# Fitting an antibody to a YgiT-type zinc finger protein

The surface this antibody covered was built around a helix bearing hydrophobic side chains among polar ones, flanked by strands and an N-terminal loop. It belonged to a bacterial YgiT-type zinc finger domain-containing protein. All structures and outcomes here were computed, and none was measured.

The target: MKQCTFCKGTAQEGLSTFTADLGDCIVIIRNVPSHICEQCGETYYTTEVMQQVYRIVQSVRETMSEITVVNYRPAA

The starting antibody Fv: VH: QVQLVQSGAEVKKPGASVKVSCKAFGYNFEDSIIHWVRQAPGQGLEWVGWIWILVNQANYAQKFQGRVTMTRDTSISTAYMELSRLRSDDTAVYYCARDNPPEAHFDIWGQGTMVTVSS VL: DIQMTQSPSSVSASVGDRVTIACRASESIGKRLNWYQQRPGKAPQLLIYAASSLASGVPSRFSGSGSGTDFTLTINSLQPEDFATYYCQQTYDMFVTFGGGTKLEIK

Here is the predicted structure of the unmutated complex.
Amino acid sequence: MKQCTFCKGTAQEGLSTFTADLGDCIVIIRNVPSHICEQCGETYYTTEVMQQVYRIVQSVRETMSEITVVNYRPAA
Amino acid sequence: QVQLVQSGAEVKKPGASVKVSCKAFGYNFEDSIIHWVRQAPGQGLEWVGWIWILVNQANYAQKFQGRVTMTRDTSISTAYMELSRLRSDDTAVYYCARDNPPEAHFDIWGQGTMVTVSS
Amino acid sequence: DIQMTQSPSSVSASVGDRVTIACRASESIGKRLNWYQQRPGKAPQLLIYAASSLASGVPSRFSGSGSGTDFTLTINSLQPEDFATYYCQQTYDMFVTFGGGTKLEIK
């Protein structure tokens, strides 16, 4: 059980939505495996998940779409 | 060729703020995550936070929440760390370091910036 | 936060000696553990990533091992340039933590 980095609450495993505005496009990644604080609602990821979010964002930017919505998928 | 070059040493009074810069050379700055790590004299390494350059989003260690802000200017390939409400125990060398995805390890470090906080 | 405990805090050794430094994580981190070397007055340099992989340009006298919570850095046949401080770093989650460091001094 992990302590929240923003408050003294407890973080639980769950799914969250990542959103970023890159200027030339908006990317939305649904169903990202996350630790979610029960008290304040802040979310964070393991490094493995963060690295995959990073890869997805980079690949979506290359598609030239103004808005992209995808589901999180684990790295192969 | 790949390097991070930081701004010069700073001397500050308690209660002031400091803004340290970290300029990247030799790689595509927007592809990186920049971490900030500090080291008080004679002490170990302490992680301050990171900034994801492309999306301009940052995460901070709990100890620094509310006092630190990490920003960047992609037009000049420069990351910044600003620490406010300084106290004497903020005296440290502050390093920036590049995260080398996907491995999450710091392969390139800046030379460090000494920040001294004294009355 | 994942706590990283290094031991010993310091060690004295001679050129040619073999030294082992330990690092323990407060919870399992798999093999997501890096080692750094820091010489006096210099920035840290990556030695080992993923518990046992040598970074580019690192001499083969350095090796890392371990998985889960217990990790070691081994330096075979110490050289004069190896007298430095060594830090472990967990890479399991995005809230980075370092061990307290191990200072390797010349006897």

Numbering runs sequentially along each chain. Antibody residues are marked heavy or light, and unmarked residues belong to the target. Each mutant was made from, and compared with, the best design so far: the incumbent.

## 1. Heavy W52→V and light M94→Y

Under these replacements, the interface was predicted to become far weaker. Heavy W52, in CDR-H2, had nestled among target F18, M50, V53, Y54 and V57, while light M94 lay against Y44 and Y45. The mutant could not be placed reliably. Valine was probably too small for the tryptophan's patch, though either replacement could have contributed.

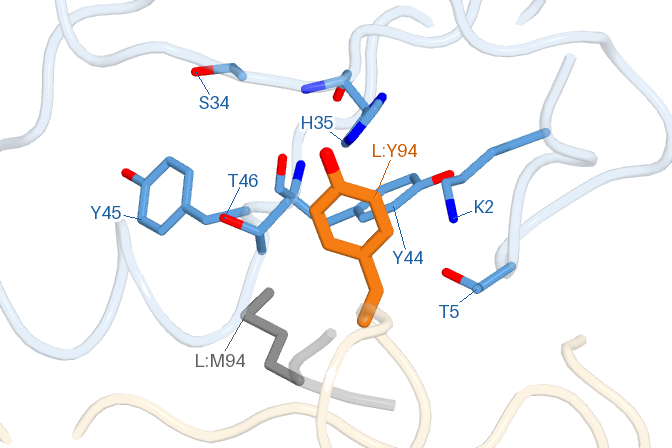
Light M94→Y, overlaid on the earlier pose near Y44 and Y45, with the old side chain gray, the new one orange and target residues blue. Only one of the repeated predictions is pictured each time, with dashes for its possible hydrogen bonds; a bond that most other predictions lack is treated as absent in the text.

## 2. Heavy W52→L and heavy V55→I

Compared with the incumbent, this mutant showed a large loss of predicted affinity. Heavy V55 had touched target A20 and L22, but again no trustworthy pose emerged. Both replacements kept their hydrophobic character, suggesting that shape and size mattered too.

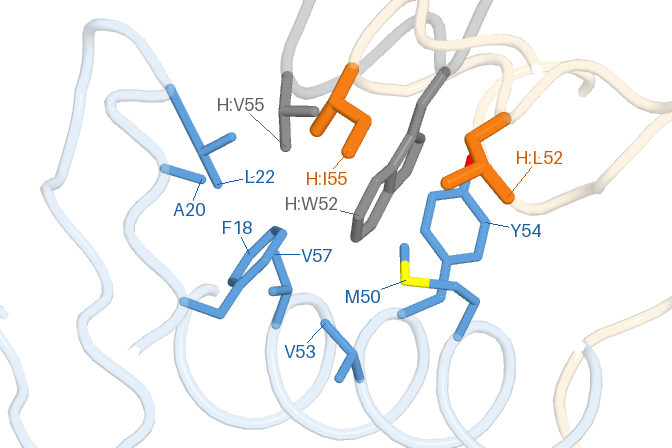
Heavy W52→L and heavy V55→I beside F18, A20, L22, M50 and Y54.

## 3. Light R32→Y and light Y92→F

Predicted binding went up, and this mutant became the incumbent. In CDR-L1, arginine's contact with target E48 gave way to a tyrosine resting on T47. Light F92 preserved the packing on T46 and the backbone hydrogen bonds to T47, so the hydroxyl seemed dispensable. Heavy D31 lost its hydrogen bond to Q58, and the contacts did not clearly explain the gain.

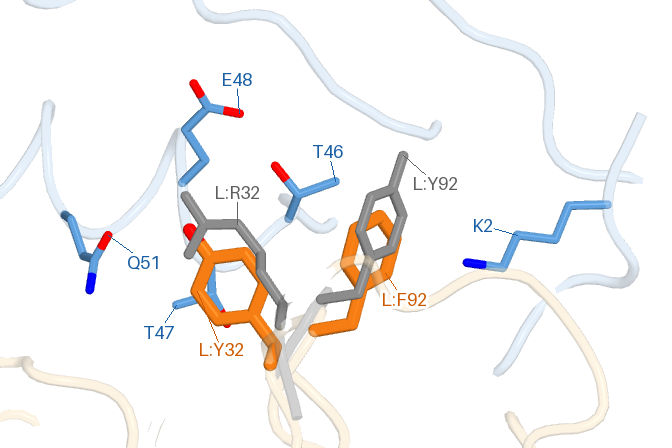
Light R32→Y and light Y92→F around T46, T47 and E48.

## 4. Heavy P102→L and light T91→L

With this pair, the modelled interface became neither stronger nor weaker. The CDR-H3 leucine extended packing from target Y54 to Q51 and R55, without evident benefit. Both positions kept their hydrogen bonds, to Q51 and T47 respectively, which used the antibody's backbone rather than its side chains.

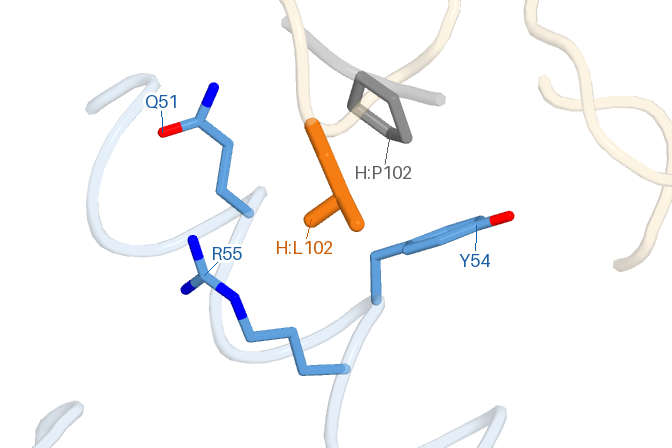
Heavy P102→L beside Q51, Y54 and R55.

## 5. Light F92→Y and light D93→S

Relative to the incumbent, this binder lost predicted affinity. The restored tyrosine made the same contacts as phenylalanine. Light D93, however, had formed a salt bridge with target K2 and a backbone hydrogen bond to T47, whereas serine only grazed T47, making it the likelier cause.

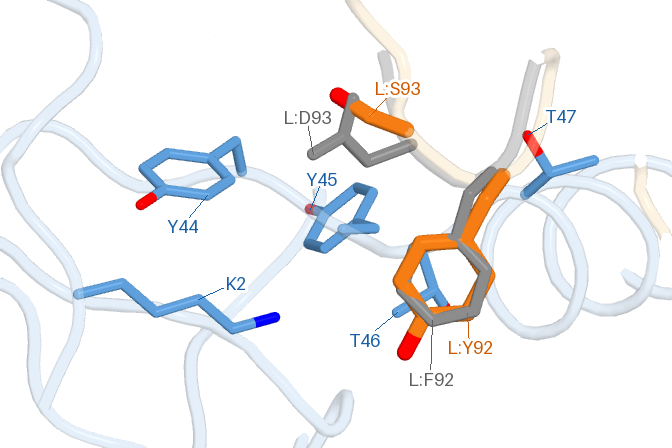
Light F92→Y and light D93→S near K2, T46 and T47.

## 6. Heavy P101→I and light Y32→W

The prediction here was flat binding. Isoleucine leaned on target Y54 as proline had, and tryptophan reached E48 as well as T47. Extra bulk at these positions apparently bought little.

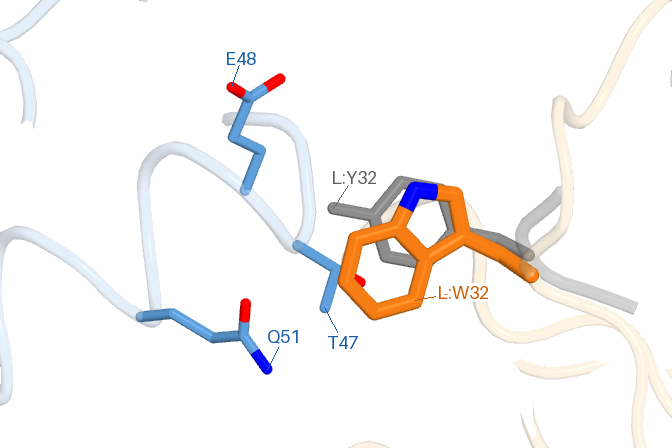
Light Y32→W beside T47, E48 and Q51.

## 7. Heavy I33→F and light D93→Y

Under these replacements, the interface was predicted to strengthen, and both were carried forward. Heavy I33 had scarcely reached target M50, but phenylalanine packed against M50 and Y54. Light Y93 traded the K2 salt bridge for a hydrogen bond, kept the backbone bond to T47, and spread across H35, Y44 and T46. Light Y32 and light M94 gave up some packing. Both new rings plausibly filled underused space, though neither was tested alone.

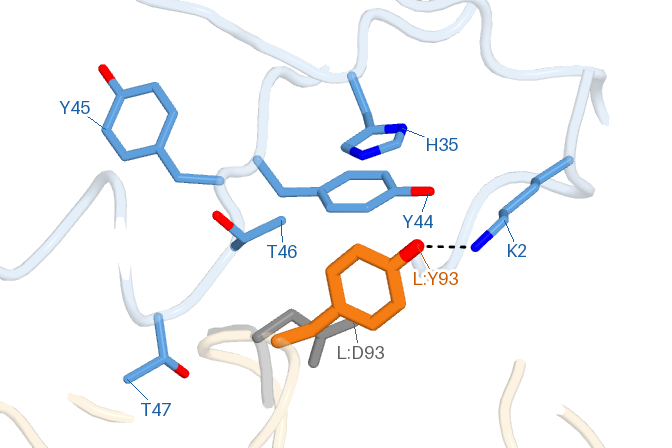
Light D93→Y among K2, H35, Y44 and T46.

## 8. Heavy W52→I and heavy L54→I

Against the new incumbent, this mutant showed a steep drop in computed affinity. Heavy I54 added target Y54 and Q58 to the existing R61 contact, but heavy I52 merely brushed M50. The added contacts apparently could not make up for the tryptophan's broad coverage.

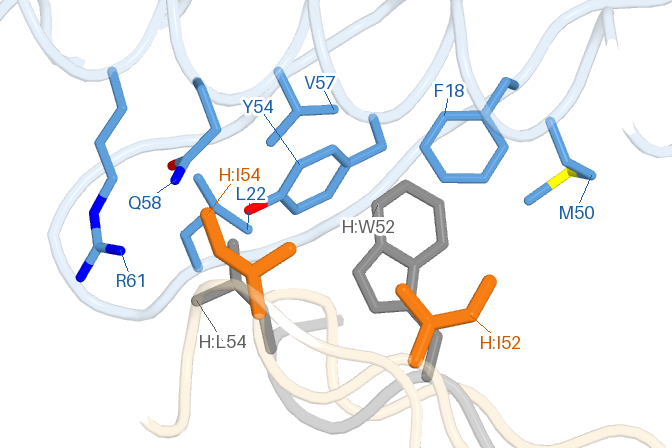
Heavy W52→I and heavy L54→I facing F18, M50, Y54, Q58 and R61.

## 9. Heavy L54→N and light F95→I

Modelled binding was sharply down. Leucine had rested against target R61, and phenylalanine against T5 and Y44, yet neither successor held a consistent contact. The antibody shifted, and heavy E30 and heavy D31 lost their salt bridges to R61. Removing two separate supports at once may have unsettled the pose.

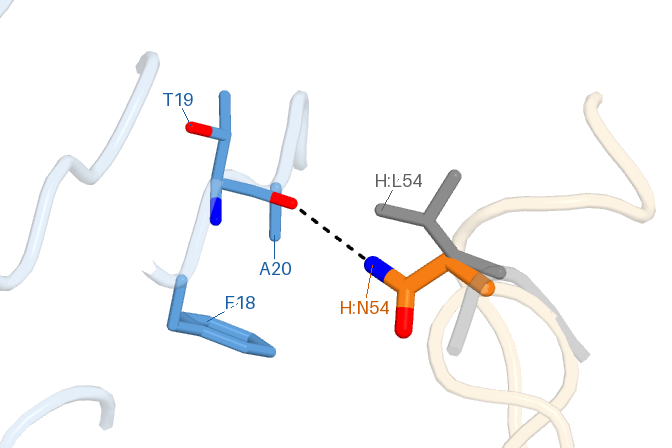
Heavy L54→N near F18, T19 and A20, with the earlier binder overlaid on the new pose.

## 10. Heavy E103→Q and light E27→T

With these replacements, the predicted interface stayed about as strong. Heavy position 103 only skimmed target T47 and Q51, whether charged or neutral. Light T27 gave up the salt bridge to K2, suggesting that this pairing contributed little.

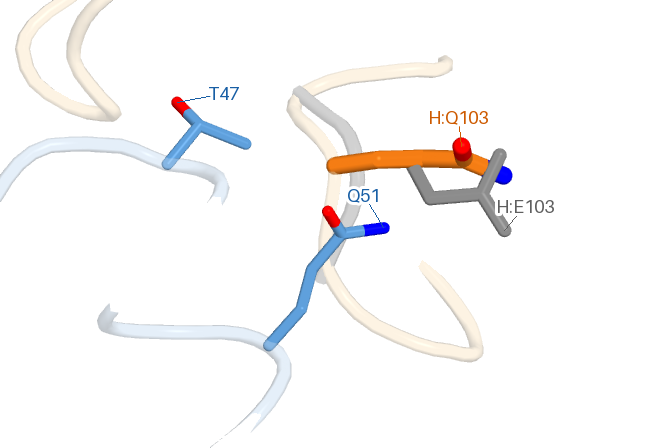
Heavy E103→Q near T47 and Q51.

## 11. Light E27→A and light Y32→H

Beside the incumbent, this binder showed essentially unchanged predicted affinity. Alanine dropped the bridge to target K2, and histidine lost tyrosine's faint contact with E48. Salt bridges often add little when water can satisfy both charges, which may have applied here.

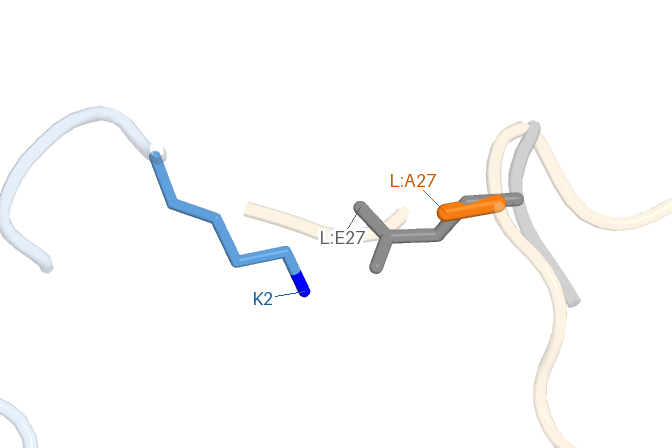
Light E27→A and target K2.

## 12. Light T91→V and light Y93→D

Computed binding came out level. Both backbones still bonded to target T47, but aspartate surrendered the tyrosine's packing and its hydrogen bond to K2. Light Y32 and light M94 regained contacts, perhaps compensating. The result hinted that heavy F33 mattered in mutant 7, although the accompanying valine blurred the comparison.

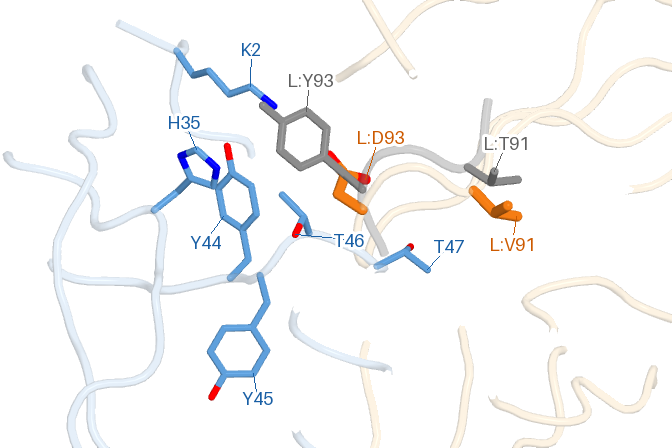
Light T91→V and light Y93→D near K2, H35, Y44 and T47.

## 13. Heavy N59→E and light F95→L

Under this pair, the interface was expected to become neither stronger nor weaker. Asparagine's contact with target F6 gave way to a glutamate near the like-charged E42, while leucine kept T5 but lost Y44. New hydrogen bonds from framework residues heavy Q62 and heavy Q65 to the target's backbone may have offset those costs.

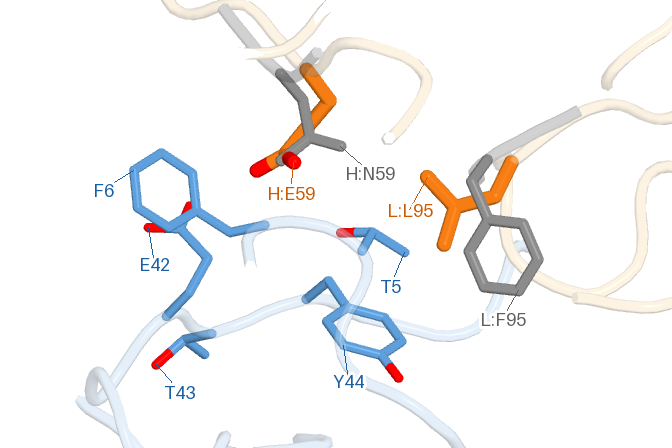
Heavy N59→E and light F95→L around T5, F6, E42 and Y44.

## 14. Light E27→F and light Y93→W

This mutant roughly matched the incumbent in modelled affinity. Both positions lost their polar links to target K2, while tryptophan covered H35, Y44, Y45 and T46 and retained the backbone bond to T47. Engaging K2 again looked optional.

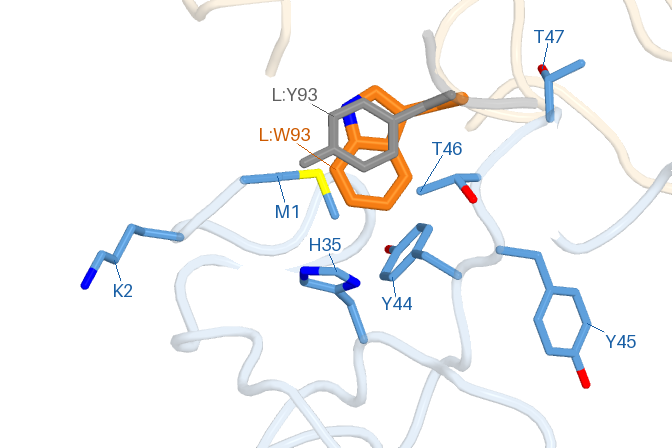
Light Y93→W beside H35, Y44, Y45 and T46.

## 15. Heavy W52→L and heavy V55→W

Predicted binding fell a long way. Leucine retained only target Y54. The new tryptophan, replacing a valine on A20 and L22, reached the whole patch that heavy W52 had covered. However, heavy E30 lost its bridge to R61, and heavy D31 its hydrogen bonds to Y54 and Q58. Filling the patch from another position seemingly compromised the neighbouring CDR-H1 contacts.

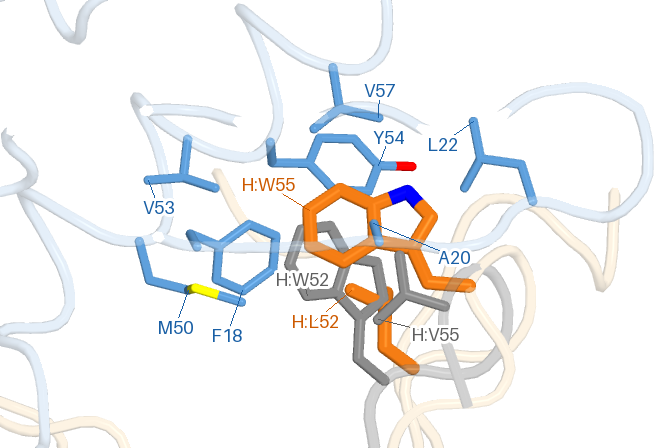
Heavy W52→L and heavy V55→W among F18, L22, M50, V53, Y54 and V57.

## 16. Heavy V55→I and heavy P102→L

With these replacements, the computed interface kept about the same strength. Isoleucine added target F18 to A20 and L22, while leucine exchanged packing on M50 for Q51 and R55. Tolerance of heavy I55 here pointed to the missing tryptophan as the problem in mutant 2.

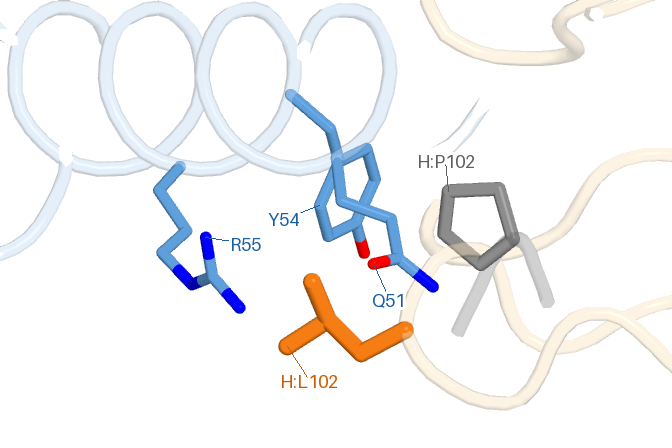
Heavy P102→L near Q51, Y54 and R55, with the earlier binder overlaid on the new pose.

## 17. Light E27→K and light F92→I

Compared with the incumbent, this binder showed no real change in predicted affinity. Reversing the charge removed the bridge to target K2. Isoleucine lost the packing on T46 but kept the backbone hydrogen bonds to T47, probably that position's more useful contribution.

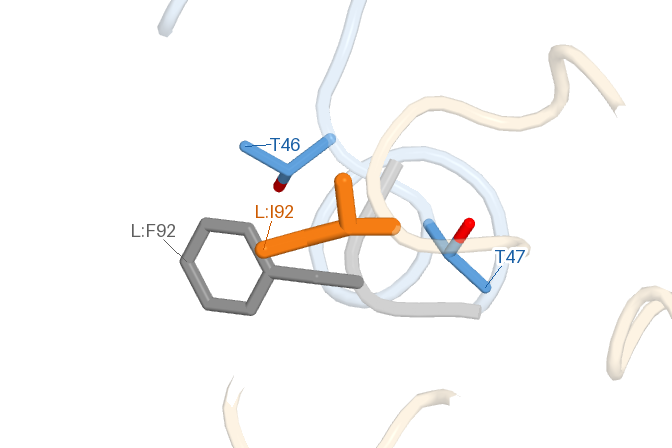
Light F92→I beside T46 and T47.

## What this target wanted

The best design was mutant 7, predicted to bind far better than the start, with a confidently modelled interface. It carried heavy I33→F, light R32→Y, light Y92→F and light D93→Y.

Its sequence: VH: QVQLVQSGAEVKKPGASVKVSCKAFGYNFEDSFIHWVRQAPGQGLEWVGWIWILVNQANYAQKFQGRVTMTRDTSISTAYMELSRLRSDDTAVYYCARDNPPEAHFDIWGQGTMVTVSS VL: DIQMTQSPSSVSASVGDRVTIACRASESIGKYLNWYQQRPGKAPQLLIYAASSLASGVPSRFSGSGSGTDFTLTINSLQPEDFATYYCQQTFYMFVTFGGGTKLEIK

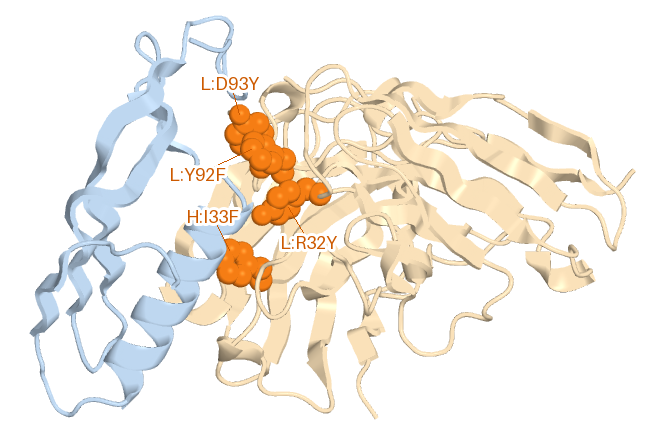
The final complex, with the target pale blue, the antibody pale orange and side chains that differ from the start as orange spheres.

Above all, the predictions favored tryptophan at heavy 52, spanning target F18 and the helix's hydrophobic face. Every mutant lacking it fared far worse, although each carried a second replacement. Around it, the favored arrangement had aromatic heavy F33 on M50 and Y54, valine or isoleucine at heavy 55, and heavy L54 joining acidic heavy E30 and heavy D31 at R61.

On the light chain, the predictions favored backbone hydrogen bonds from positions 91 to 93 to target T47, with considerable freedom of side chain. Light 93 accommodated tyrosine, tryptophan or aspartate, and light 95 phenylalanine or leucine against T5. The charge at light 27 made little difference.

The changes to avoid, by these predictions, were shrinking or relocating the heavy 52 tryptophan and, less certainly, placing serine at light 93, asparagine at heavy 54 or isoleucine at light 95.